# Editing a minibinder against a DeoR/GlpR family regulator

The target is a DeoR/GlpR family DNA-binding transcription regulator from Erysipelotrichaceae.

Target sequence: MSIRNIHFLDPGSTTLALAKYLPLKKGLTIVTNSLAIAQLVSDMKHDLIFTGGRLQKKGKAFVGAFTANNIDAIQIDTVFMGCDGFLNTDGPTTFSFEEVLIKQHVIKKASQKILLCDASKFEKTGTYTFASFKDYDVLITNPVSNKEKEFVKDVKEVIYVNADQ

Starting binder: MTDEEREAYGRALYAFRRYFLGDEEDDDLLAWLRRQYLARFGETVDEDSDAWEFLAELADGDPEALEEFAD

Backbone model:
Amino acid sequence: MSIRNIHFLDPGSTTLALAKYLPLKKGLTIVTNSLAIAQLVSDMKHDLIFTGGRLQKKGKAFVGAFTANNIDAIQIDTVFMGCDGFLNTDGPTTFSFEEVLIKQHVIKKASQKILLCDASKFEKTGTYTFASFKDYDVLITNPVSNKEKEFVKDVKEVIYVNADQ
Amino acid sequence: MTDEEREAYGRALYAFRRYFLGDEEDDDLLAWLRRQYLARFGETVDEDSDAWEFLAELADGDPEALEEFAD
Repeated sequence: MSIRNIHFLDPGSTTLALAKYLPLKKGLTIVTNSLAIAQLVSDMKHDLIFTGGRLQKKGKAFVGAFTANNIDAIQIDTVFMGCDGFLNTDGPTTFSFEEVLIKQHVIKKASQKILLCDASKFEKTGTYTFASFKDYDVLITNPVSNKEKEFVKDVKEVIYVNADQ
Repeated sequence: MTDEEREAYGRALYAFRRYFLGDEEDDDLLAWLRRQYLARFGETVDEDSDAWEFLAELADGDPEALEEFAD
């Protein structure tokens, strides 16, 4: 039986924070197009697949056809992905057209899909929808109103993390 | 540290416990960290030690401890 432990970390503050916990484990394969996450993981006892490609300086992430083609060559067990908003949408959105392509390729290649968003995303709508809420197994976010909880009802499971732990 | 940063570490800690700790017997991250320390170094962690305090801060998702640990 293969030990499948291949995780894609999308750029973002939550995924960067998640990466800081990874030294507590060994033998993972981490895939990312994030400059910051790749730099951090490069010093860990994990295999790193850094997609590379064309750097988008605004988000400090690699995008474009080279990035997408490299992602297509990989089978991914779990993706941890962010977004820019989902107010009044059928799925997560981003303001960046170039990010749409990359997110779509990762979603296609991942067996399990985890959306990581803070509560402000319930109040924003980005320009481009890149997936359906039904594509996501879990959304991890922070407490919001009961009205706002309806925005994400189509996600299989939604976790509201209380920050005052 | 801002409230936004603290919330990001809270979401990250939840994701780490769920998707990277797996079927660990205890949901207590500190207990899991102490077992990893024992397995790696062959020694238990004394509750009053610097190592225990650092592990406890990691288990609480303290961003400063996480940044120090990741370095």

Nothing here is measured; every structure and outcome comes from a computer prediction.

## The far end of helix 1 and its surroundings

Problem 1. Does Y19F/E67Q give the binder better predicted affinity than the starting design has?

Solution. No, about equal affinity, so the start remains the running best. In helix 1, F19 keeps the tyrosine's contacts with target F80, Q112 and I114 and adds V138, suggesting that the hydroxyl is dispensable. In helix 4, Q67 gives up a salt bridge to target K20.

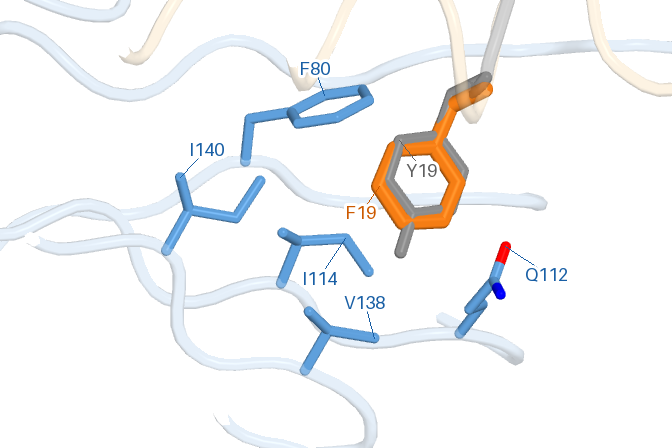
Y19F beside target F80, Q112, I114 and V138, with the old side chain gray, the new one orange and target residues blue. The close-ups each come from a single predicted structure, whose polar contacts are dashed; the text counts only contacts that most of the models share.

Problem 2. Describe the predicted binding consequence of Y14F/R18K.

Solution. None. F14 lies against target I140, I159 and V161 just as Y14 does. The shorter K18 trades arginine's salt bridge with target E157 for contact with I159. Neither edit is kept.

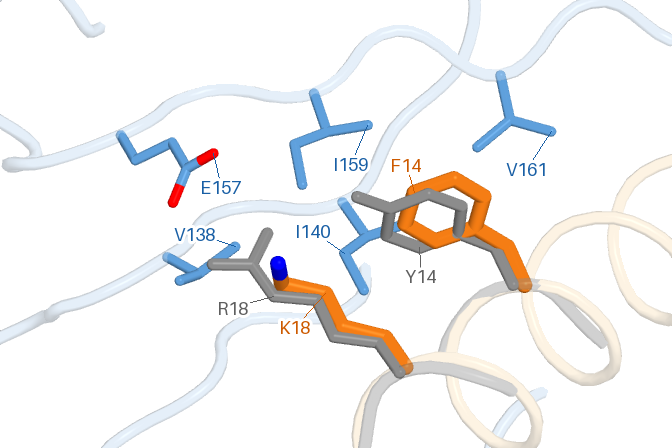
Y14F/R18K near target I140, E157, I159 and V161.

Problem 3. Could you tell me whether A12E/A70H improves the modelled affinity?

Solution. No, it drops sharply, and the binder cannot be placed reliably. In the running best, A12 sits against target A17 and L18, and A70 against target K20. A glutamate may be too large and polar for the first site, though neither edit is tested alone.

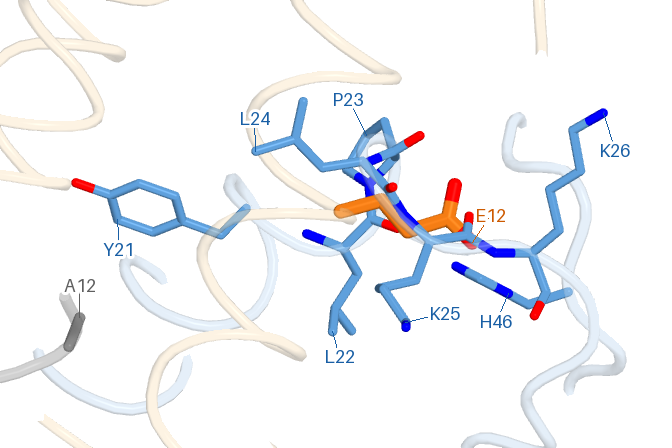
A12E, overlaid on the earlier pose, with target Y21, L22, P23 and L24.

Problem 4. Is Y19H/L58S predicted to be an improvement on the running best?

Solution. No, a step backward. H19 keeps target F80 and I114, swaps Q112 for T78 and hydrogen-bonds to target H7, while S58 in helix 3 loses a faint contact with target Y21. The binder shifts, and its F20, W32 and L66 each lose some packing. A new hydrogen bond need not mean a better interface.

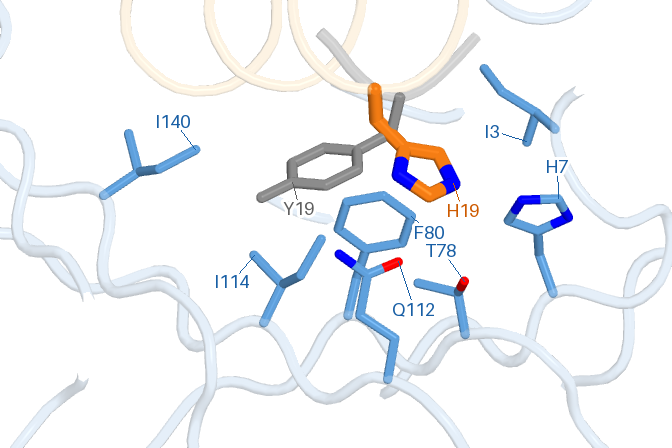
Y19H among target H7, T78, F80 and I114.

Problem 5. Does Y19V give better computed affinity than the running best has?

Solution. No, about equal affinity. Of the tyrosine's partners, valine retains only target F80. Binder A15 and F20 leave target L18 and gain target F80 and K25, respectively. Position 19 apparently does not require a ring.

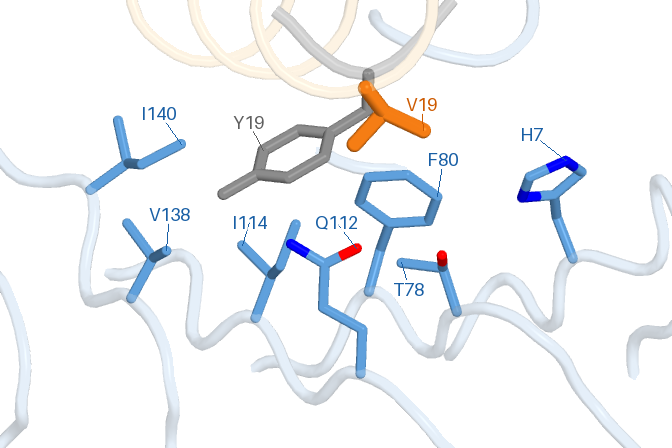
Y19V with target F80, Q112 and I114.

## Along the face of helix 1

Problem 6. What is the predicted binding consequence of R6L/F16A?

Solution. Decline. It is a large one, leaving no dependable model of the complex. R6 only grazes target A163, whereas F16 nestles among target L18, Y21, L24 and K25. Removing the ring is the likelier cause, although the paired edits cannot prove it.

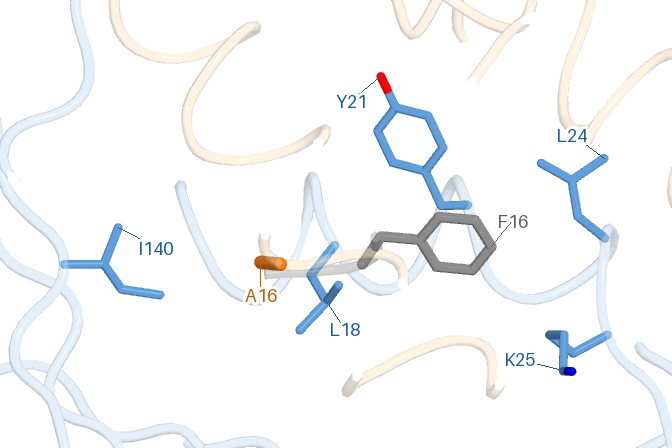
F16A, superimposed on the earlier pose, with target L18, Y21, L24 and K25.

Problem 7. Please tell me whether Y9F/A70Q improves the expected affinity.

Solution. No, it holds steady. Without the hydroxyl, F9 loses the hydrogen bond to target K20, but still touches target A17 and K20 and adds Y21. Position 70 moves from target K20 to P23. The starting design remains the running best.

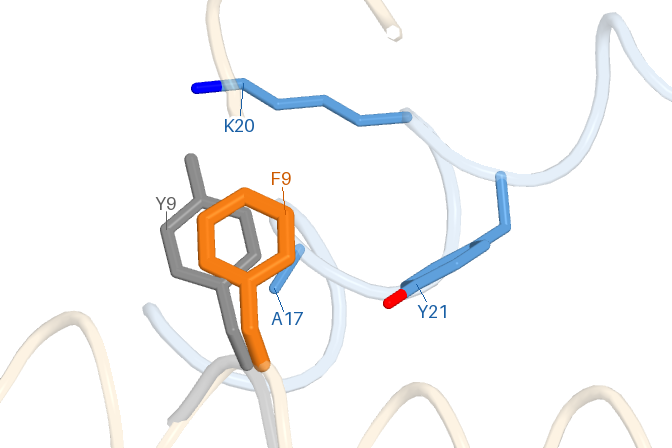
Y9F beside target A17, K20 and Y21.

Problem 8. Is F16R predicted to improve on the running best?

Solution. No, it is a long step backward, with no trustworthy placement of the binder. This edit isolates position 16. A flexible, charged arginine is presumably a poor substitute for a nonpolar ring against target L18, Y21 and L24.

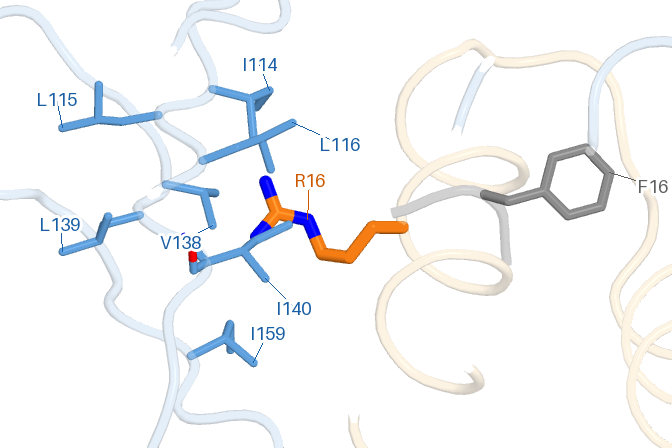
F16R, set onto the earlier pose, with target I114, L116, V138 and I140.

Problem 9. Does A15M/F16V give better predicted affinity than the running best has?

Solution. No, far poorer affinity, and the binding geometry becomes uncertain. Methionine may crowd the spot where A15 meets target L18, and valine, though nonpolar, may fill too little of the space F16 occupies. Either or both could be responsible.

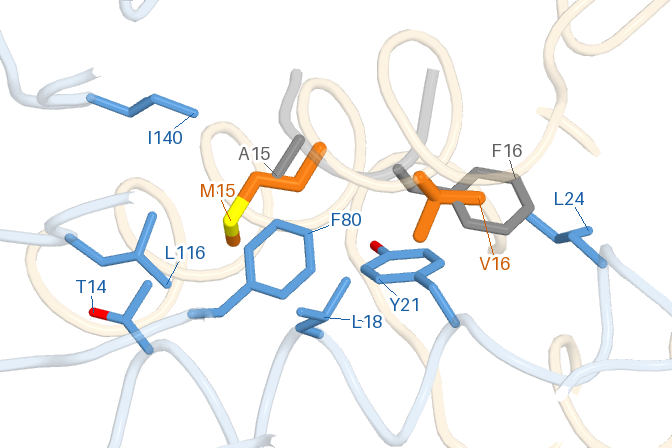
A15M/F16V near target L18, Y21, L24 and F80.

Problem 10. Give a verdict on the modelled effect of Y19R on binding.

Solution. Decline. The loss is large, and no reliable complex emerges. Y19 rests on target F80, Q112 and I114. Since phenylalanine and valine are tolerated while the histidine variant fares worse, this largely nonpolar patch seems to prefer a hydrophobic partner.

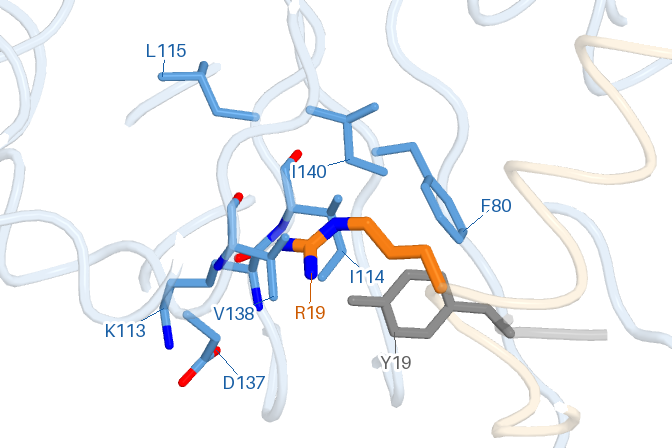
Y19R, overlaid on the earlier pose, with target F80, I114 and V138.

## The early turns of helix 1, with helix 4

Problem 11. Could you say whether R11I improves the predicted affinity?

Solution. Yes, it improves, and R11I enters the running best. Arginine hydrogen-bonds to target T14 and N142. Isoleucine gives up those bonds and the contact with target C117, but packs against target T14 and L116 while keeping D118, I140, T141 and N142. A compact hydrophobic side chain probably suits this site and avoids the cost of partly burying a charge. Elsewhere, binder E4 gains a salt bridge to target K124, and binder E7 comes close to the like-charged target D118.

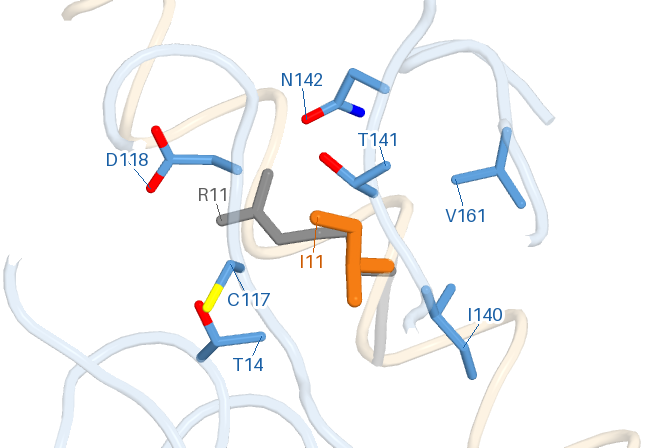
R11I among target T14, D118, I140, T141 and N142.

Problem 12. Is E7R predicted to be an improvement on this running best?

Solution. No, a step backward. Arginine turns the like-charge pairing with target D118 into a salt bridge, but forfeits glutamate's hydrogen bond to the backbone of target A119. Binder I11, L58 and L66 also lose contact with target N142, Y21 and A17, respectively. Those losses may outweigh the improved charge pairing.

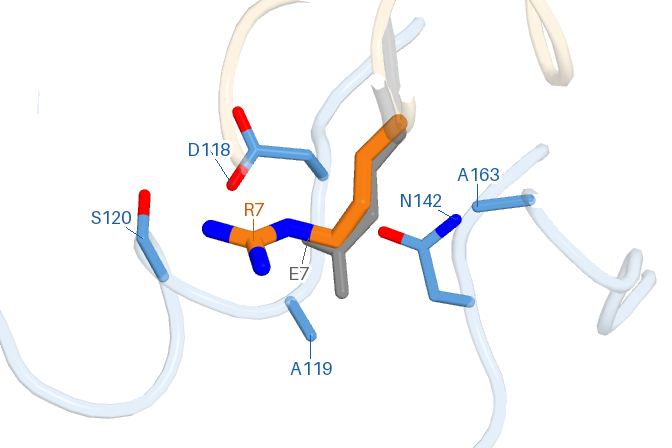
E7R near target D118, A119, N142 and A163.

Problem 13. Does A8I/E67A give better modelled affinity than the running best has?

Solution. No, poorer affinity. The bulkier I8 keeps target T14 and reaches S13 and D118, while A67 cannot form the salt bridge to target K20. The bridge from binder E4 to target K124 also disappears. The cost cannot be assigned to either edit alone.

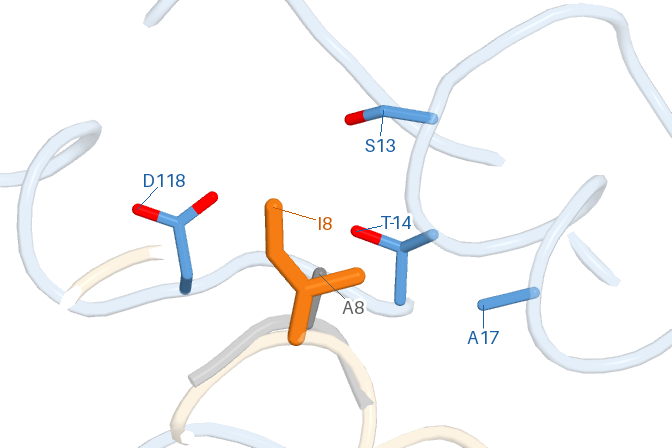
A8I beside target S13, T14 and D118.

Problem 14. Sum up the predicted binding consequence of L13G.

Solution. Decline. L13 leans on target Y21, which glycine hardly reaches. Binder Y9 and A12 pick up contacts with that tyrosine, apparently without making up the difference. Glycine's flexibility may also weaken the helix. The running best still carries only R11I.

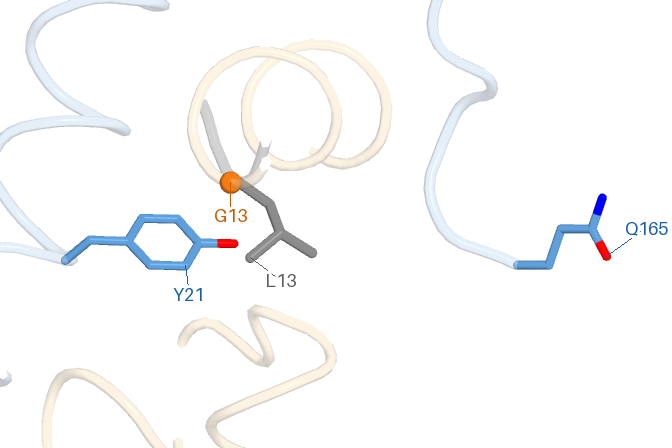
L13G with target Y21 and Q165.

Problem 15. Please tell me whether E7R/A70N improves the computed affinity.

Solution. Yes, it improves greatly, and both edits join R11I in the running best. R7 touches target N142 and A163, without glutamate's close approach to target D118 or its bond to A119. Where A70 touches target K20, N70 instead hydrogen-bonds to the backbone of target P23 and L24. Binder Y9 also gains hydrogen bonds with target K20 and Y21.

E7R alone is a setback against the same running best, so adding A70N makes the difference, plausibly because its amide anchors the end of helix 4. Whether it would help without R7 is untested.

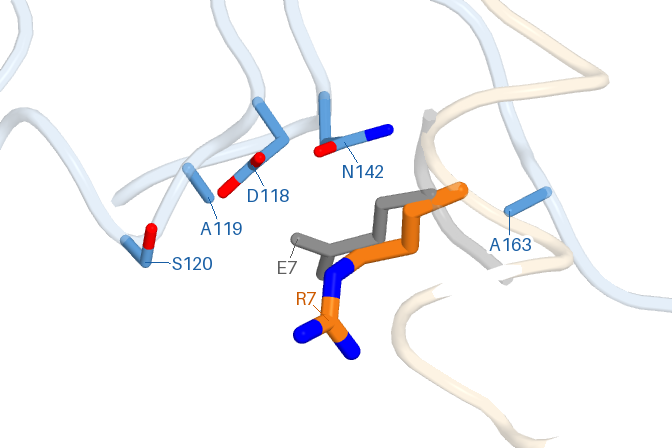
E7R in the paired variant, with target D118, A119, N142 and A163.

## The nonpolar contacts of helices 1 and 3

Problem 16. Is Y19L/F20M predicted to be an improvement on the running best?

Solution. No, roughly equal, and neither edit is kept. L19 preserves contact with target F80 and I114, consistent with a hydrophobic preference there. M20 loses target L18 and L28 but retains H7, L22, F80 and the backbone hydrogen bond to K25. Flexible, nonpolar methionine seems an adequate stand-in for the ring.

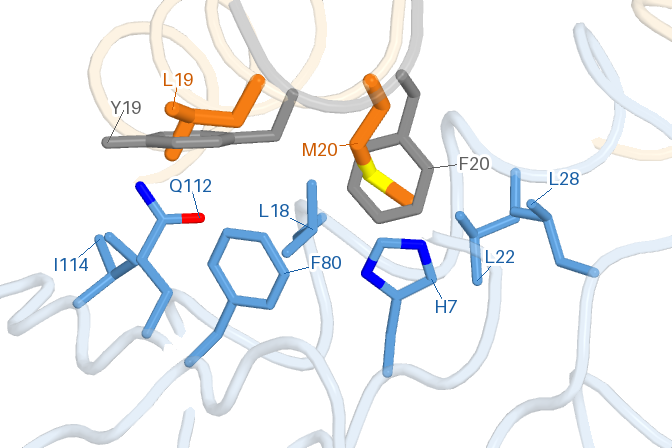
Y19L/F20M among target H7, L18, L22, L28, F80 and I114.

Problem 17. Does A59V give better expected affinity than the running best has?

Solution. No, poorer affinity. At this helix 3 position, both side chains touch target K20 and Y21, so the local contacts do not explain the result. The added bulk may nudge the binder, since its Y9 loses packing with target Y21 and its I11 with target V161.

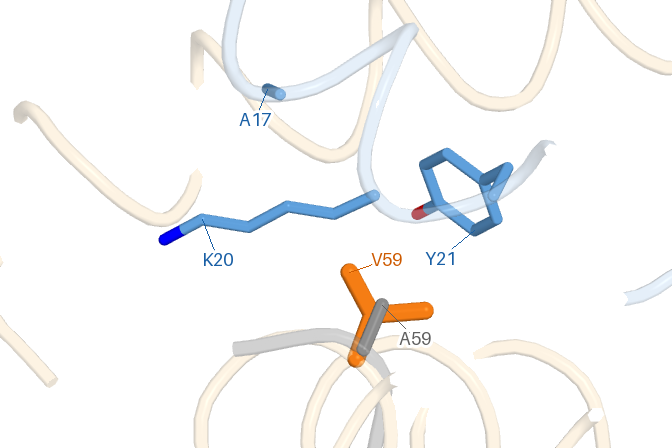
A59V beside target A17, K20 and Y21.

Problem 18. Describe the predicted binding consequence of R6F/Y14M.

Solution. None. F6, like R6, only brushes target A163, and M14 covers the same target I140, I159 and V161 as tyrosine. Binder D60 gains a salt bridge to target K20, while binder I11 loses target V161. The running best is unchanged.

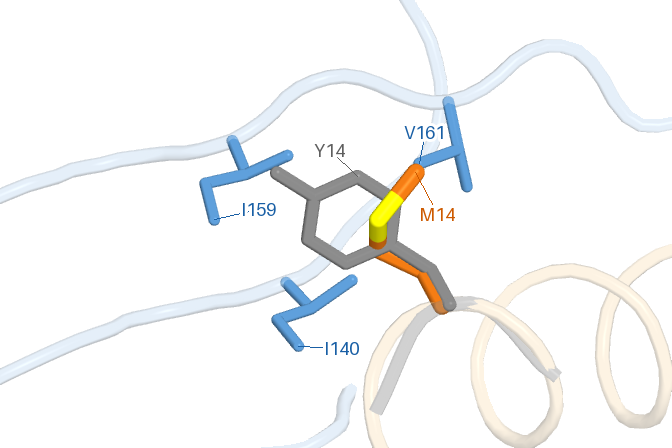
Y14M against target I140, I159 and V161.

## The whole interface

The best design overall carries E7R/R11I/A70N. It is predicted to bind far better than the start, and its interface is modelled with confidence.

Final binder: MTDEERRAYGIALYAFRRYFLGDEEDDDLLAWLRRQYLARFGETVDEDSDAWEFLAELADGDPEALEEFND

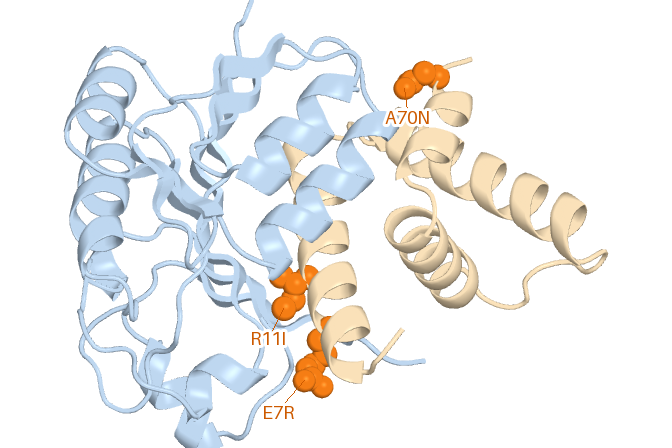
The final complex, with the target pale blue, the binder pale orange and the E7R/R11I/A70N side chains as orange spheres.

The predictions favor a largely hydrophobic face on binder helix 1. That means isoleucine at 11 against target L116 and I140, leucine at 13 against target Y21, and phenylalanine at 16 among target L18, Y21 and L24. Every variant that replaces F16 fares far worse. Binder position 14, facing target I140, I159 and V161, and positions 19 and 20, around target F80, are more forgiving and accept either aromatic or aliphatic side chains.

In helix 4, the predictions favor asparagine at 70, bonded to the backbone of target P23 and L24, in a design that also has arginine at 7. They disfavor that arginine without N70, as well as arginine at 16 or 19, glycine at 13 and valine in place of A59. Keeping alanine at 8, 12 and 15 also looks prudent, although that evidence comes only from paired edits.